# A nanobody against a Streptomyces HEPN domain protein

The target is a SAV-6107-like HEPN domain-containing protein from Streptomyces, and the sequence used here may be just one domain of it.

Target sequence: MPEASPTSTDMGRDVDLALALAQGRPTGPAADEVRKRLRSHIWLLVDPAEEYAKDLADSRARDIATATVDHARGLLRDQGGDPAAMLRLLGKAVYHLMRYASQVQRHGQQQ

Starting nanobody (VHH): QVQLVESGGGSVQAGGSLRLSCAASGNISSDYAMGWFRQAPGKEREGVAALFSSRGLTYYADSVKGRFTVSLDNAKNTVYLQMNSLKPEDTALYYCAAAKYLFYIAQGGGGEVDYWGQGTQVTVSA

A model of the two together, with the target as the first chain:
């Protein structure tokens, strides 16, 4: 059974499941649960991902990462749209935020 | 520790079929997704199809959905890409890939892929 907080493995499995559900069964209880968990993952990841984004030296990379984080925050407020599209958007957001958040360990260690 | 060996590429007329094979040597864990990328001249590399067999998950790019089928032969540790109704725009260098998650093949540019094949050319003429 998972701990109180999801691991990166848990989040990665949910992103995979979101992609599969979007292609096959984008509605129903299983899809509803995956959308809910993905939003929870975004909520946990946005602050460390933003920290990574604002520490990037290259301005183009920083702009892209900042826009990605801002979009992900927007998904927490946006409940509308096509169910399959929402699964894909939430999964893609978690994928990018996981990559950004994993870099914050480097920042914290250097301090 | 893992090597991926592709075969089955070649030239075919539009509307034809090809089957790509990717034999995995070494200890491929059931915890890996297996799949295919392609790169056409002047285009970015894109994930085409992937299978996470132990989790019962598949992925297809929109451009190939309904025409391509990914499958696995567990006994031979070989993943296949059956490509039907081929079009000139399918012309590309095709790479077998193994990754910890399906989305590393589906949405990633390949930066998170753990193992790559050498690539096999597919050419579809009008």
């Amino acid at each position: 059974m998972p701990e109180a907080s999801p691991t990166s493995t848990d989040m990665g499995r949910d992103v995979d499941l979101a992609l599969a559900l979007a292609q096959g069964r984008p509605t129903g209880p299983a899809a509803d649960e995956v959308r809910k968990r993905l939003r929870s993952h975004i909520w946990l990841l946005v602050d460390p991902a933003e920290e990574y984004a604002k520490d990037l030296a290259d301005s183009r990379a920083r702009d892209i990462a900042t826009a990605t984080v801002d979009h992900a925050r927007g998904l927490l407020r946006d409940q509308g749209g096509d169910p399959a599209a929402m699964l894909r958007l939430l999964g893609k957001a978690v994928y990018h935020l996981m990559r950004y958040a994993s870099q914050v360990q480097r920042h914290g260690q250097q301090q | 520790q893992v090597q991926l060996v592709e075969s089955g590429g070649g030239s075919v007329q539009a509307g034809g079929s090809l089957r790509l094979s990717c034999a995995a040597s070494g200890n491929i864990s059931s915890d890996y997704a297996m799949g295919w990328f392609r790169q056409a001249p002047g285009k970015e590399r894109e994930g085409v199809a992937a299978l996470f067999s132990s989790r019962g998950l598949t992925y297809y790019a929109d451009s190939v959905k309904g025409r391509f089928t990914v499958s696995l032969d567990n006994a031979k540790n070989t993943v296949y890409l059956q490509m039907n109704s081929l079009k000139p725009e399918d012309t590309a260098l095709y790479y077998c890939a193994a990754a910890k998650y399906l989305f590393y093949i589906a949405q990633g540019g390949g930066g998170e892929v753990d193992y790559w094949g050498q690539g096999t050319q597919v050419t579809v003429s009008a």

The site is helical. One stretch of the target supplies Ser8, Thr9, Gly12, Arg13, Val15, Asp16, Leu17, Leu19, Ala20 and Gln23, and another supplies Lys92, Tyr95 and Arg99. The nanobody meets it mainly with its CDR2 and CDR3 loops. Numbering runs sequentially along each chain and follows no antibody scheme.

Every complex here is a computer model, and every binding outcome is a prediction drawn from such models rather than a measurement. Each candidate makes one change to the nanobody and is compared with the current lead, which at first is the starting design.

## The CDR3 loop

Q: What happens with leucine in place of Phe103?

A: The candidate is less likely to bind, by the model. Phe103 rests against the target's Gly12, Val15 and Tyr95, while its backbone hydrogen-bonds to Asp16. Leucine yields no reliable complex, so hydrophobicity alone seems insufficient here. Phenylalanine stays.

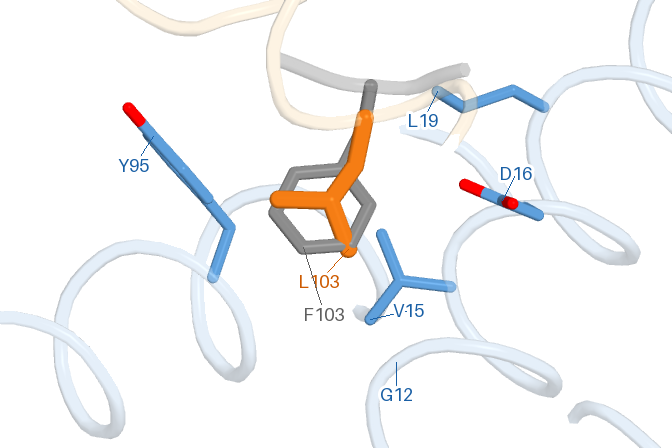
Leucine in place of Phe103 near Gly12, Val15, Asp16, Leu19 and Tyr95, with the old side chain gray, the new one orange and target residues blue. Only one of the repeated predictions is pictured each time, with dashes for its possible hydrogen bonds; a bond that most other predictions lack is treated as absent in the text.

Q: Next door, what about methionine in place of Leu102?

A: This is predicted to bind more tightly and becomes the current lead. Both residues lie against the target's Asp16 and hydrogen-bond to it through the backbone. Elsewhere, the nanobody's Leu57 gains contact with the target's Leu17. Flexible methionine may let the loops settle closer, though its own contacts do not explain the gain.

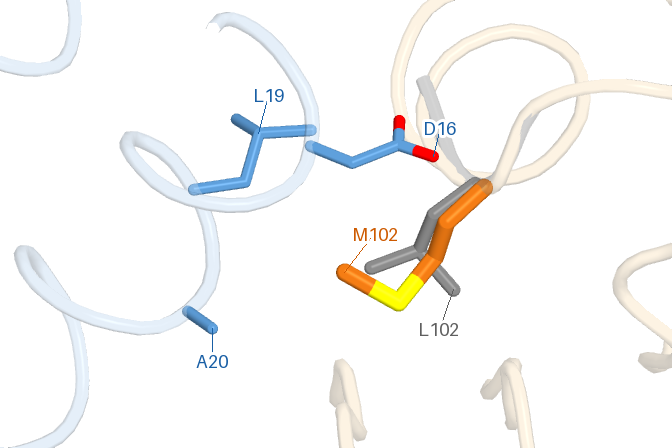
Methionine in place of Leu102, with the target's Asp16, Leu19 and Ala20.

Q: How does histidine in place of Phe103 fare?

A: Predicted binding is much tighter, and the change is carried forward. Histidine keeps the packing on the target's Gly12, Val15 and Tyr95 and the backbone bond to Asp16, then adds a side-chain hydrogen bond to Asp16. A flat ring with polar nitrogens appears to serve both purposes. Compared with the previous lead, the nanobody's Tyr101 also gains packing on Asp16, and its Glu112 on Tyr95.

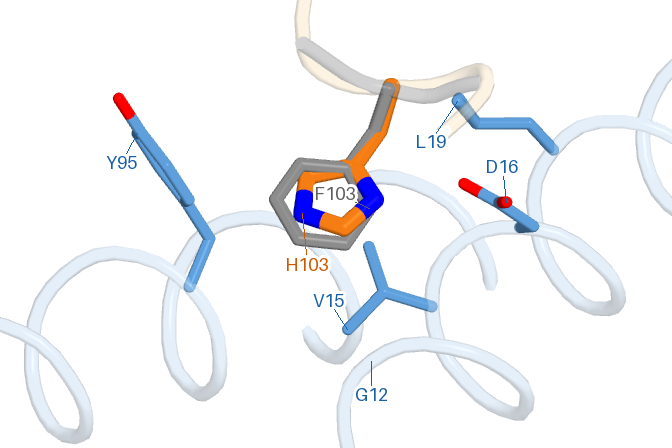
Histidine in place of Phe103, with the target's Gly12, Val15, Asp16, Leu19 and Tyr95.

Q: What does isoleucine in place of Tyr101 do?

A: By the model, it makes binding far less likely. Tyr101 covers the target's Gly12 and Asp16, whereas the isoleucine candidate cannot be placed with confidence. Glycine leaves an exposed patch on a helix, which a ring probably covers better than a branched chain.

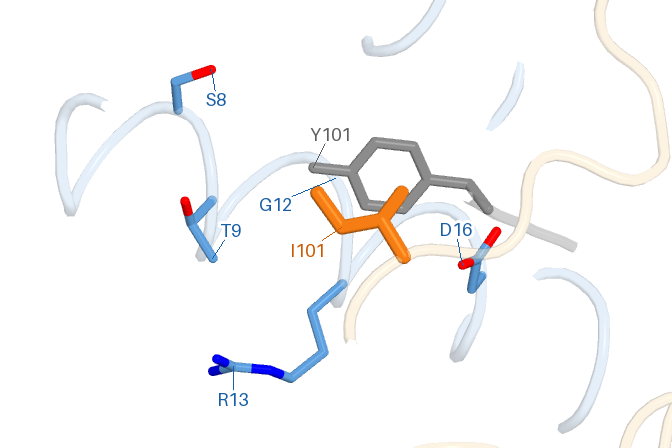
Isoleucine in place of Tyr101, with the target's Ser8, Thr9, Gly12, Arg13 and Asp16.

Q: And isoleucine in place of Glu112, further along the loop?

A: This candidate is far less likely to bind, by the model. Glu112 forms a salt bridge with the target's Arg99, and both packs against and hydrogen-bonds to Tyr95. Isoleucine can supply neither polar interaction, which may be why no dependable complex emerges.

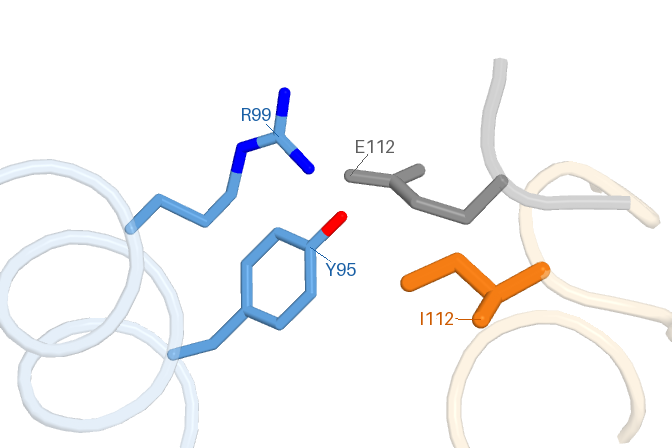
Isoleucine in place of Glu112, with the target's Tyr95 and Arg99.

Q: What follows from phenylalanine in place of Tyr101?

A: The nanobody is predicted to bind more tightly, and this becomes the current lead, carrying Phe101, Met102 and His103. The ring still covers the target's Gly12 and Asp16 and now also meets Thr9 and Arg13. Tyrosine's hydroxyl had no hydrogen bond to the target, and removing it may let the ring sit more snugly.

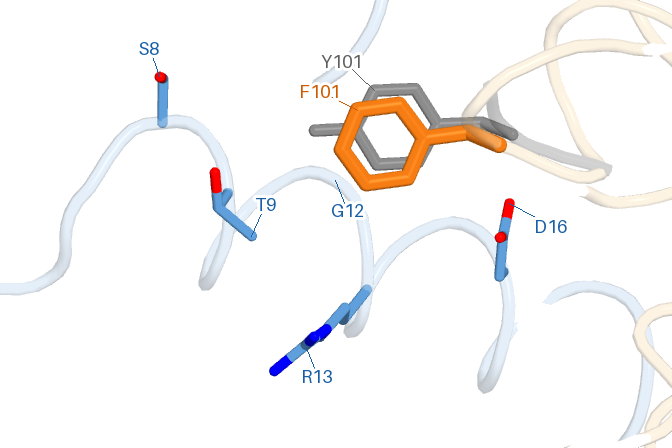
Phenylalanine in place of Tyr101, with the target's Ser8, Thr9, Gly12, Arg13 and Asp16.

Q: What if we put serine in place of His103?

A: Predicted binding is weaker, so histidine stays. Serine preserves both the backbone and side-chain hydrogen bonds to the target's Asp16 but loses the packing on Gly12, Val15 and Tyr95. This suggests that histidine's ring contributes something beyond its hydrogen bond.

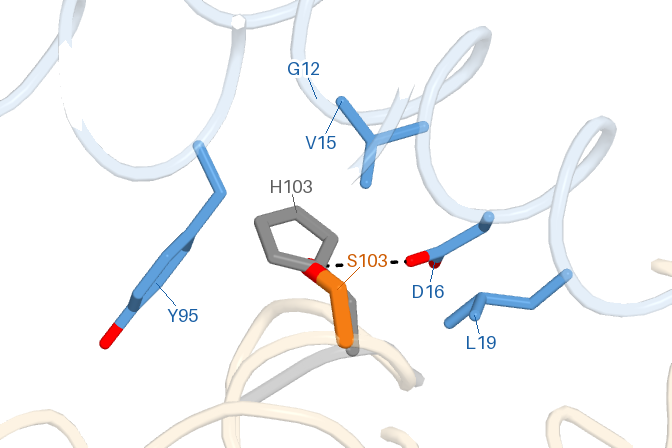
Serine in place of His103, with the target's Gly12, Val15, Asp16, Leu19 and Tyr95.

Q: How about methionine in place of Phe101?

A: It is predicted to bind much more weakly. Of the ring's partners on the target, Thr9, Gly12, Arg13 and Asp16, methionine retains only Gly12. The nanobody also shifts: its Arg55 loses a hydrogen bond to Arg13's backbone, and its His103 loses the Gly12 contact and the side-chain bond to Asp16. The ring at 101 may therefore help position other residues.

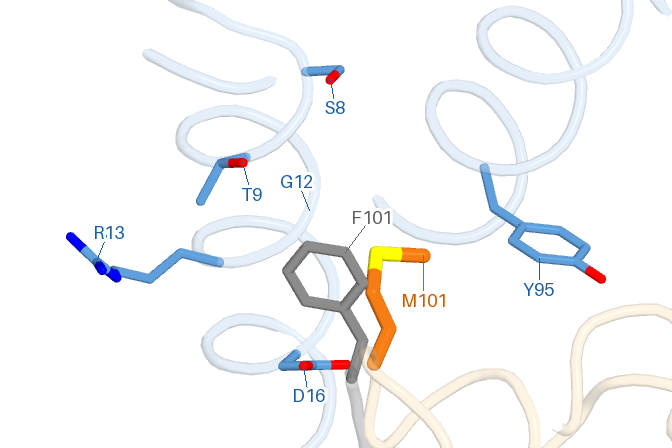
Methionine in place of Phe101, with the target's Ser8, Thr9, Gly12, Arg13, Asp16 and Tyr95.

## Position 55 in CDR2

Q: What is the effect of aspartate in place of Arg55?

A: Binding becomes far less likely, by the model. Arg55 sits near the like charge of the target's Arg13, yet it packs against that residue, hydrogen-bonds to its backbone and forms a salt bridge with Asp16. Aspartate gives no trustworthy complex. It is probably too short to fill that role, and its charge would oppose Asp16.

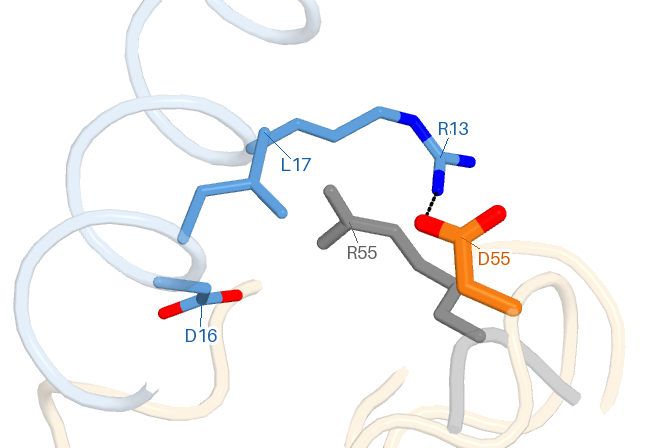
Aspartate in place of Arg55, with the target's Arg13, Asp16 and Leu17.

Q: And phenylalanine in place of Arg55?

A: The prediction is much weaker binding. The ring still lies against the target's Arg13, but the backbone hydrogen bond and the Asp16 salt bridge disappear, as does the bond from the nanobody's Glu112 to Tyr95. Removing the charge repulsion apparently cannot repay those losses.

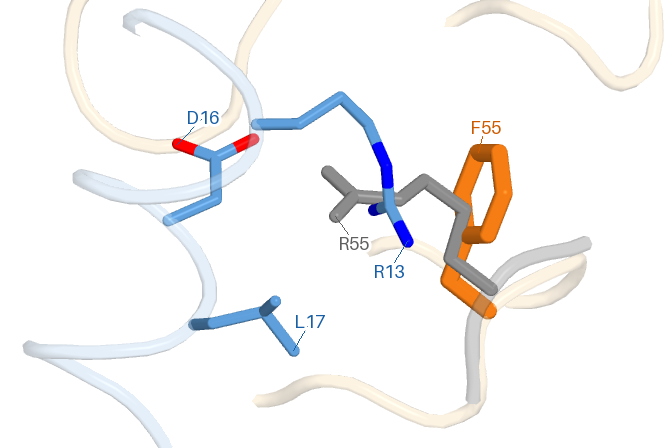
Phenylalanine in place of Arg55, with the target's Arg13, Asp16 and Leu17.

## Positions 103 and 104 in CDR3

Q: What comes of glycine in place of His103?

A: The model finds this candidate far less likely to bind and offers no convincing placement. Glycine has no side chain to pack on the target's Gly12, Val15 and Tyr95 or to hydrogen-bond to Asp16. It may also loosen the loop.

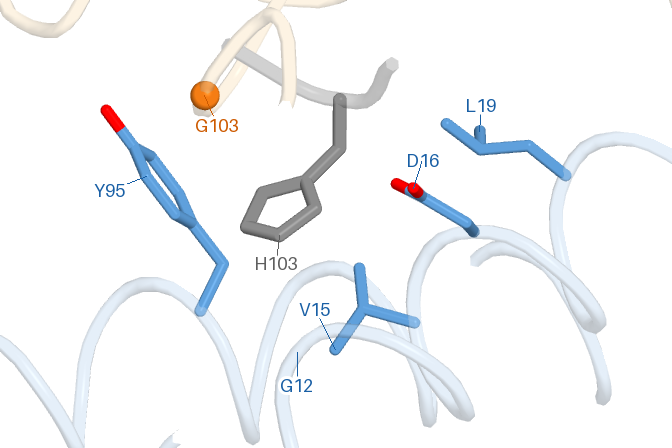
Glycine in place of His103, laid onto the current lead's pose, with the target's Gly12, Val15, Asp16, Leu19 and Tyr95.

Q: How does the nanobody respond to tryptophan in place of Tyr104?

A: It is far less likely to bind, by the model. Tyr104 leans on the target's Tyr95, and with tryptophan the complex is uncertain. The larger ring may not fit, though that lone contact does little to explain so large a drop.

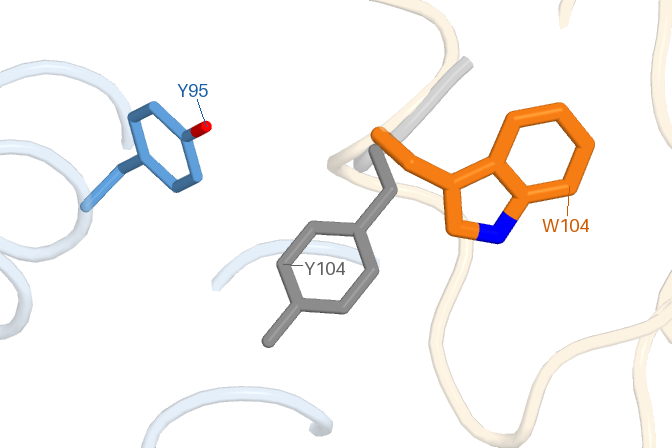
Tryptophan in place of Tyr104, with the target's Tyr95.

Q: What about arginine in place of His103?

A: Modelled binding is far less likely. Arginine could in principle pair with the target's Asp16, but no reliable complex forms. Its long, charged side chain probably suits the space among Gly12, Val15 and Tyr95 less well than histidine's compact ring.

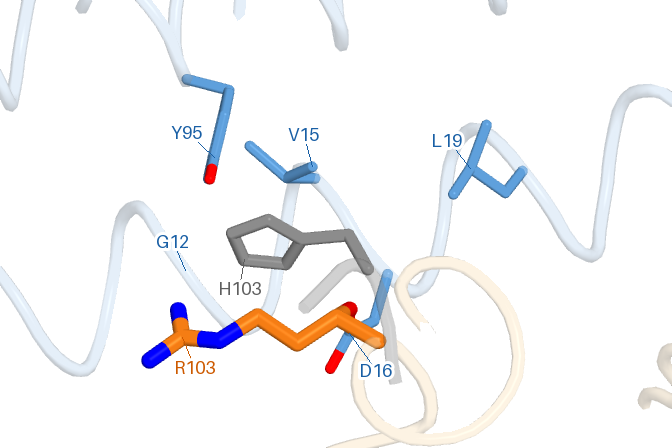
Arginine in place of His103, with the target's Gly12, Val15, Asp16, Leu19 and Tyr95.

## Across CDR2 and CDR3

Q: In CDR2, what does arginine in place of Thr58 do?

A: Predicted binding is about the same, and the current lead keeps threonine. Either residue only grazes the target's Ala20 and Gln23, so this side chain seems to have little part in the interface.

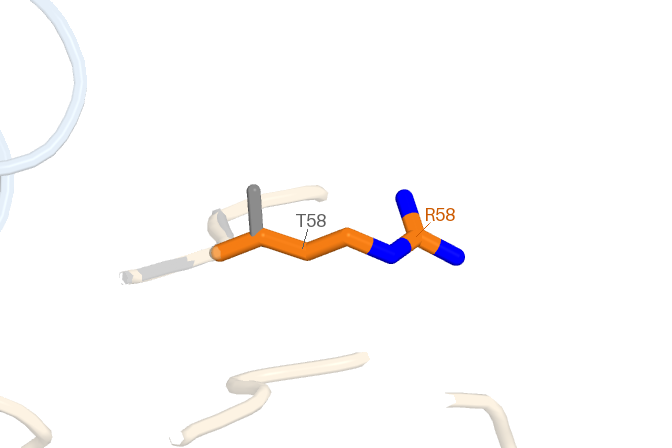
Arginine in place of Thr58, with no target residue near enough to be drawn.

Q: Back in CDR3, what happens with threonine in place of Phe101?

A: The candidate is far less likely to bind, by the model, and its position on the target is uncertain. Small and branched, threonine presumably cannot span the target's Thr9, Gly12, Arg13 and Asp16 as the ring does.

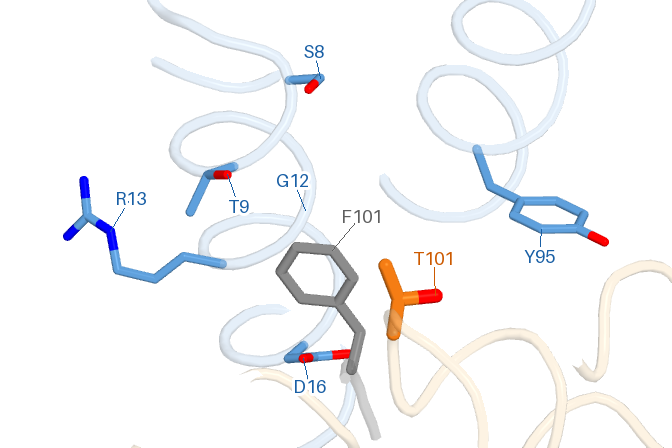
Threonine in place of Phe101, with the target's Ser8, Thr9, Gly12, Arg13, Asp16 and Tyr95.

Q: What if we put arginine in place of Ala106 in the same loop?

A: By the model, binding is far less likely. Ala106 only brushes the target's Leu19, and arginine yields no dependable complex. Bulk and charge beside that leucine may be unwelcome, but such a faint contact leaves the cause unclear.

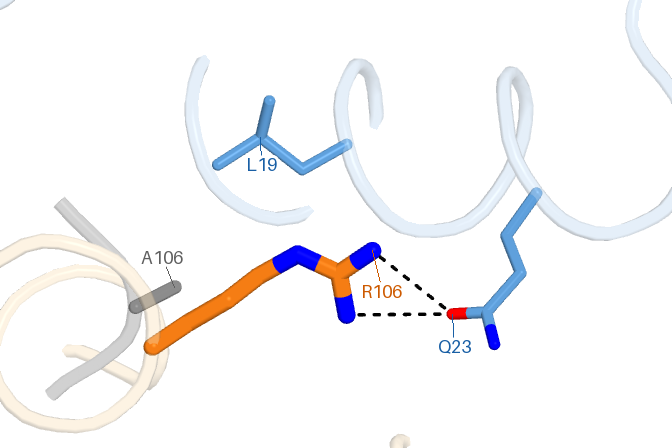
Arginine in place of Ala106, with the target's Leu19 and Gln23.

Q: How does glutamine in place of Phe101 fare?

A: It is predicted to bind much more weakly. Like methionine, glutamine touches the target's Gly12 but gives up Thr9, Arg13 and Asp16. Polar or not, a flexible chain seems a poor substitute for a flat ring here.

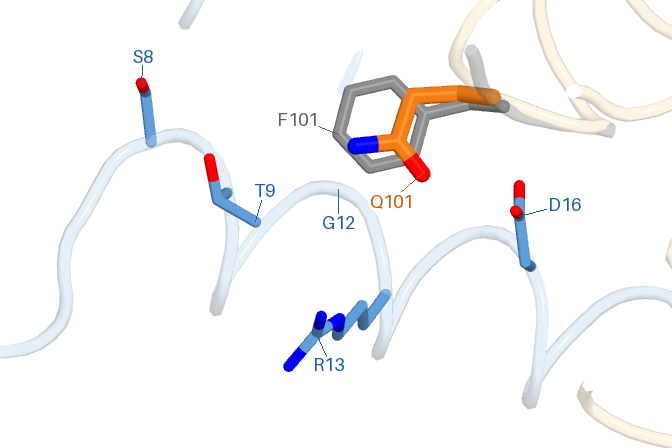
Glutamine in place of Phe101, with the target's Ser8, Thr9, Gly12, Arg13 and Asp16.

Q: In CDR2, what follows from tryptophan in place of Arg55?

A: Much weaker binding is predicted. Tryptophan packs on the target's Arg13 but makes neither the bond to its backbone nor the salt bridge with Asp16. The nanobody moves, and its Phe101 loses contact with Arg13. As with phenylalanine at 55, packing alone appears insufficient.

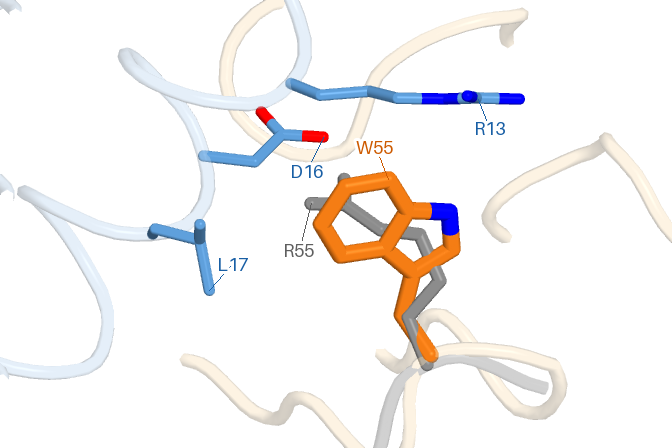
Tryptophan in place of Arg55, with the target's Arg13, Asp16 and Leu17.

Q: And arginine in place of Tyr59, also in CDR2?

A: This is far less likely to bind, by the model, so the current lead stands. Tyr59 rests on the target's Leu19 and Gln23, while the arginine candidate cannot be placed reliably. An aromatic face probably suits that uncharged patch better than a charged chain.

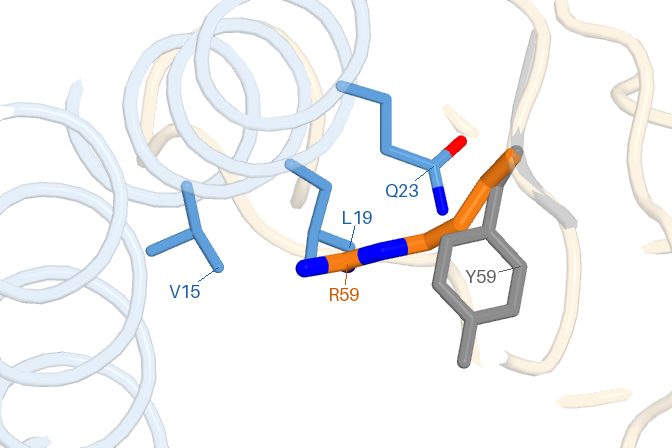
Arginine in place of Tyr59, laid onto the current lead's pose, with the target's Val15, Leu19 and Gln23.

## The whole interface

The best design has phenylalanine in place of Tyr101, methionine in place of Leu102 and histidine in place of Phe103. It is predicted to bind much more tightly than the starting nanobody, with a confidently modelled interface.

Final sequence: QVQLVESGGGSVQAGGSLRLSCAASGNISSDYAMGWFRQAPGKEREGVAALFSSRGLTYYADSVKGRFTVSLDNAKNTVYLQMNSLKPEDTALYYCAAAKFMHYIAQGGGGEVDYWGQGTQVTVSA

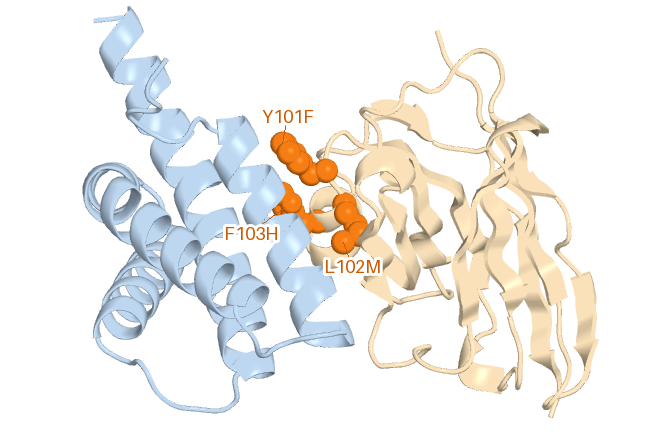
The final complex, with the target pale blue, the nanobody pale orange and the side chains that differ from the start as orange spheres.

The predictions favor a binder built around the target's Asp16 and the exposed helix surface at Gly12. At nanobody position 101 they favor an aromatic ring, phenylalanine over tyrosine. At 102 they prefer methionine to leucine, and at 103 histidine, which packs on Gly12, Val15 and Tyr95 while hydrogen-bonding to Asp16.

They also favor keeping two salt bridges, from the nanobody's Arg55 to Asp16 and from its Glu112 to Arg99, along with its Tyr59 against Leu19 and Gln23 and its Tyr104 against Tyr95. The nanobody's Leu57, Tyr60 and Gln107 contact the target too, but were never varied.

The changes to avoid, by the model, are non-aromatic side chains at 101; leucine, serine, glycine or arginine at 103; loss of the charge at 55 or 112; tryptophan at 104; and arginine at 59 or 106, near the target's Leu19.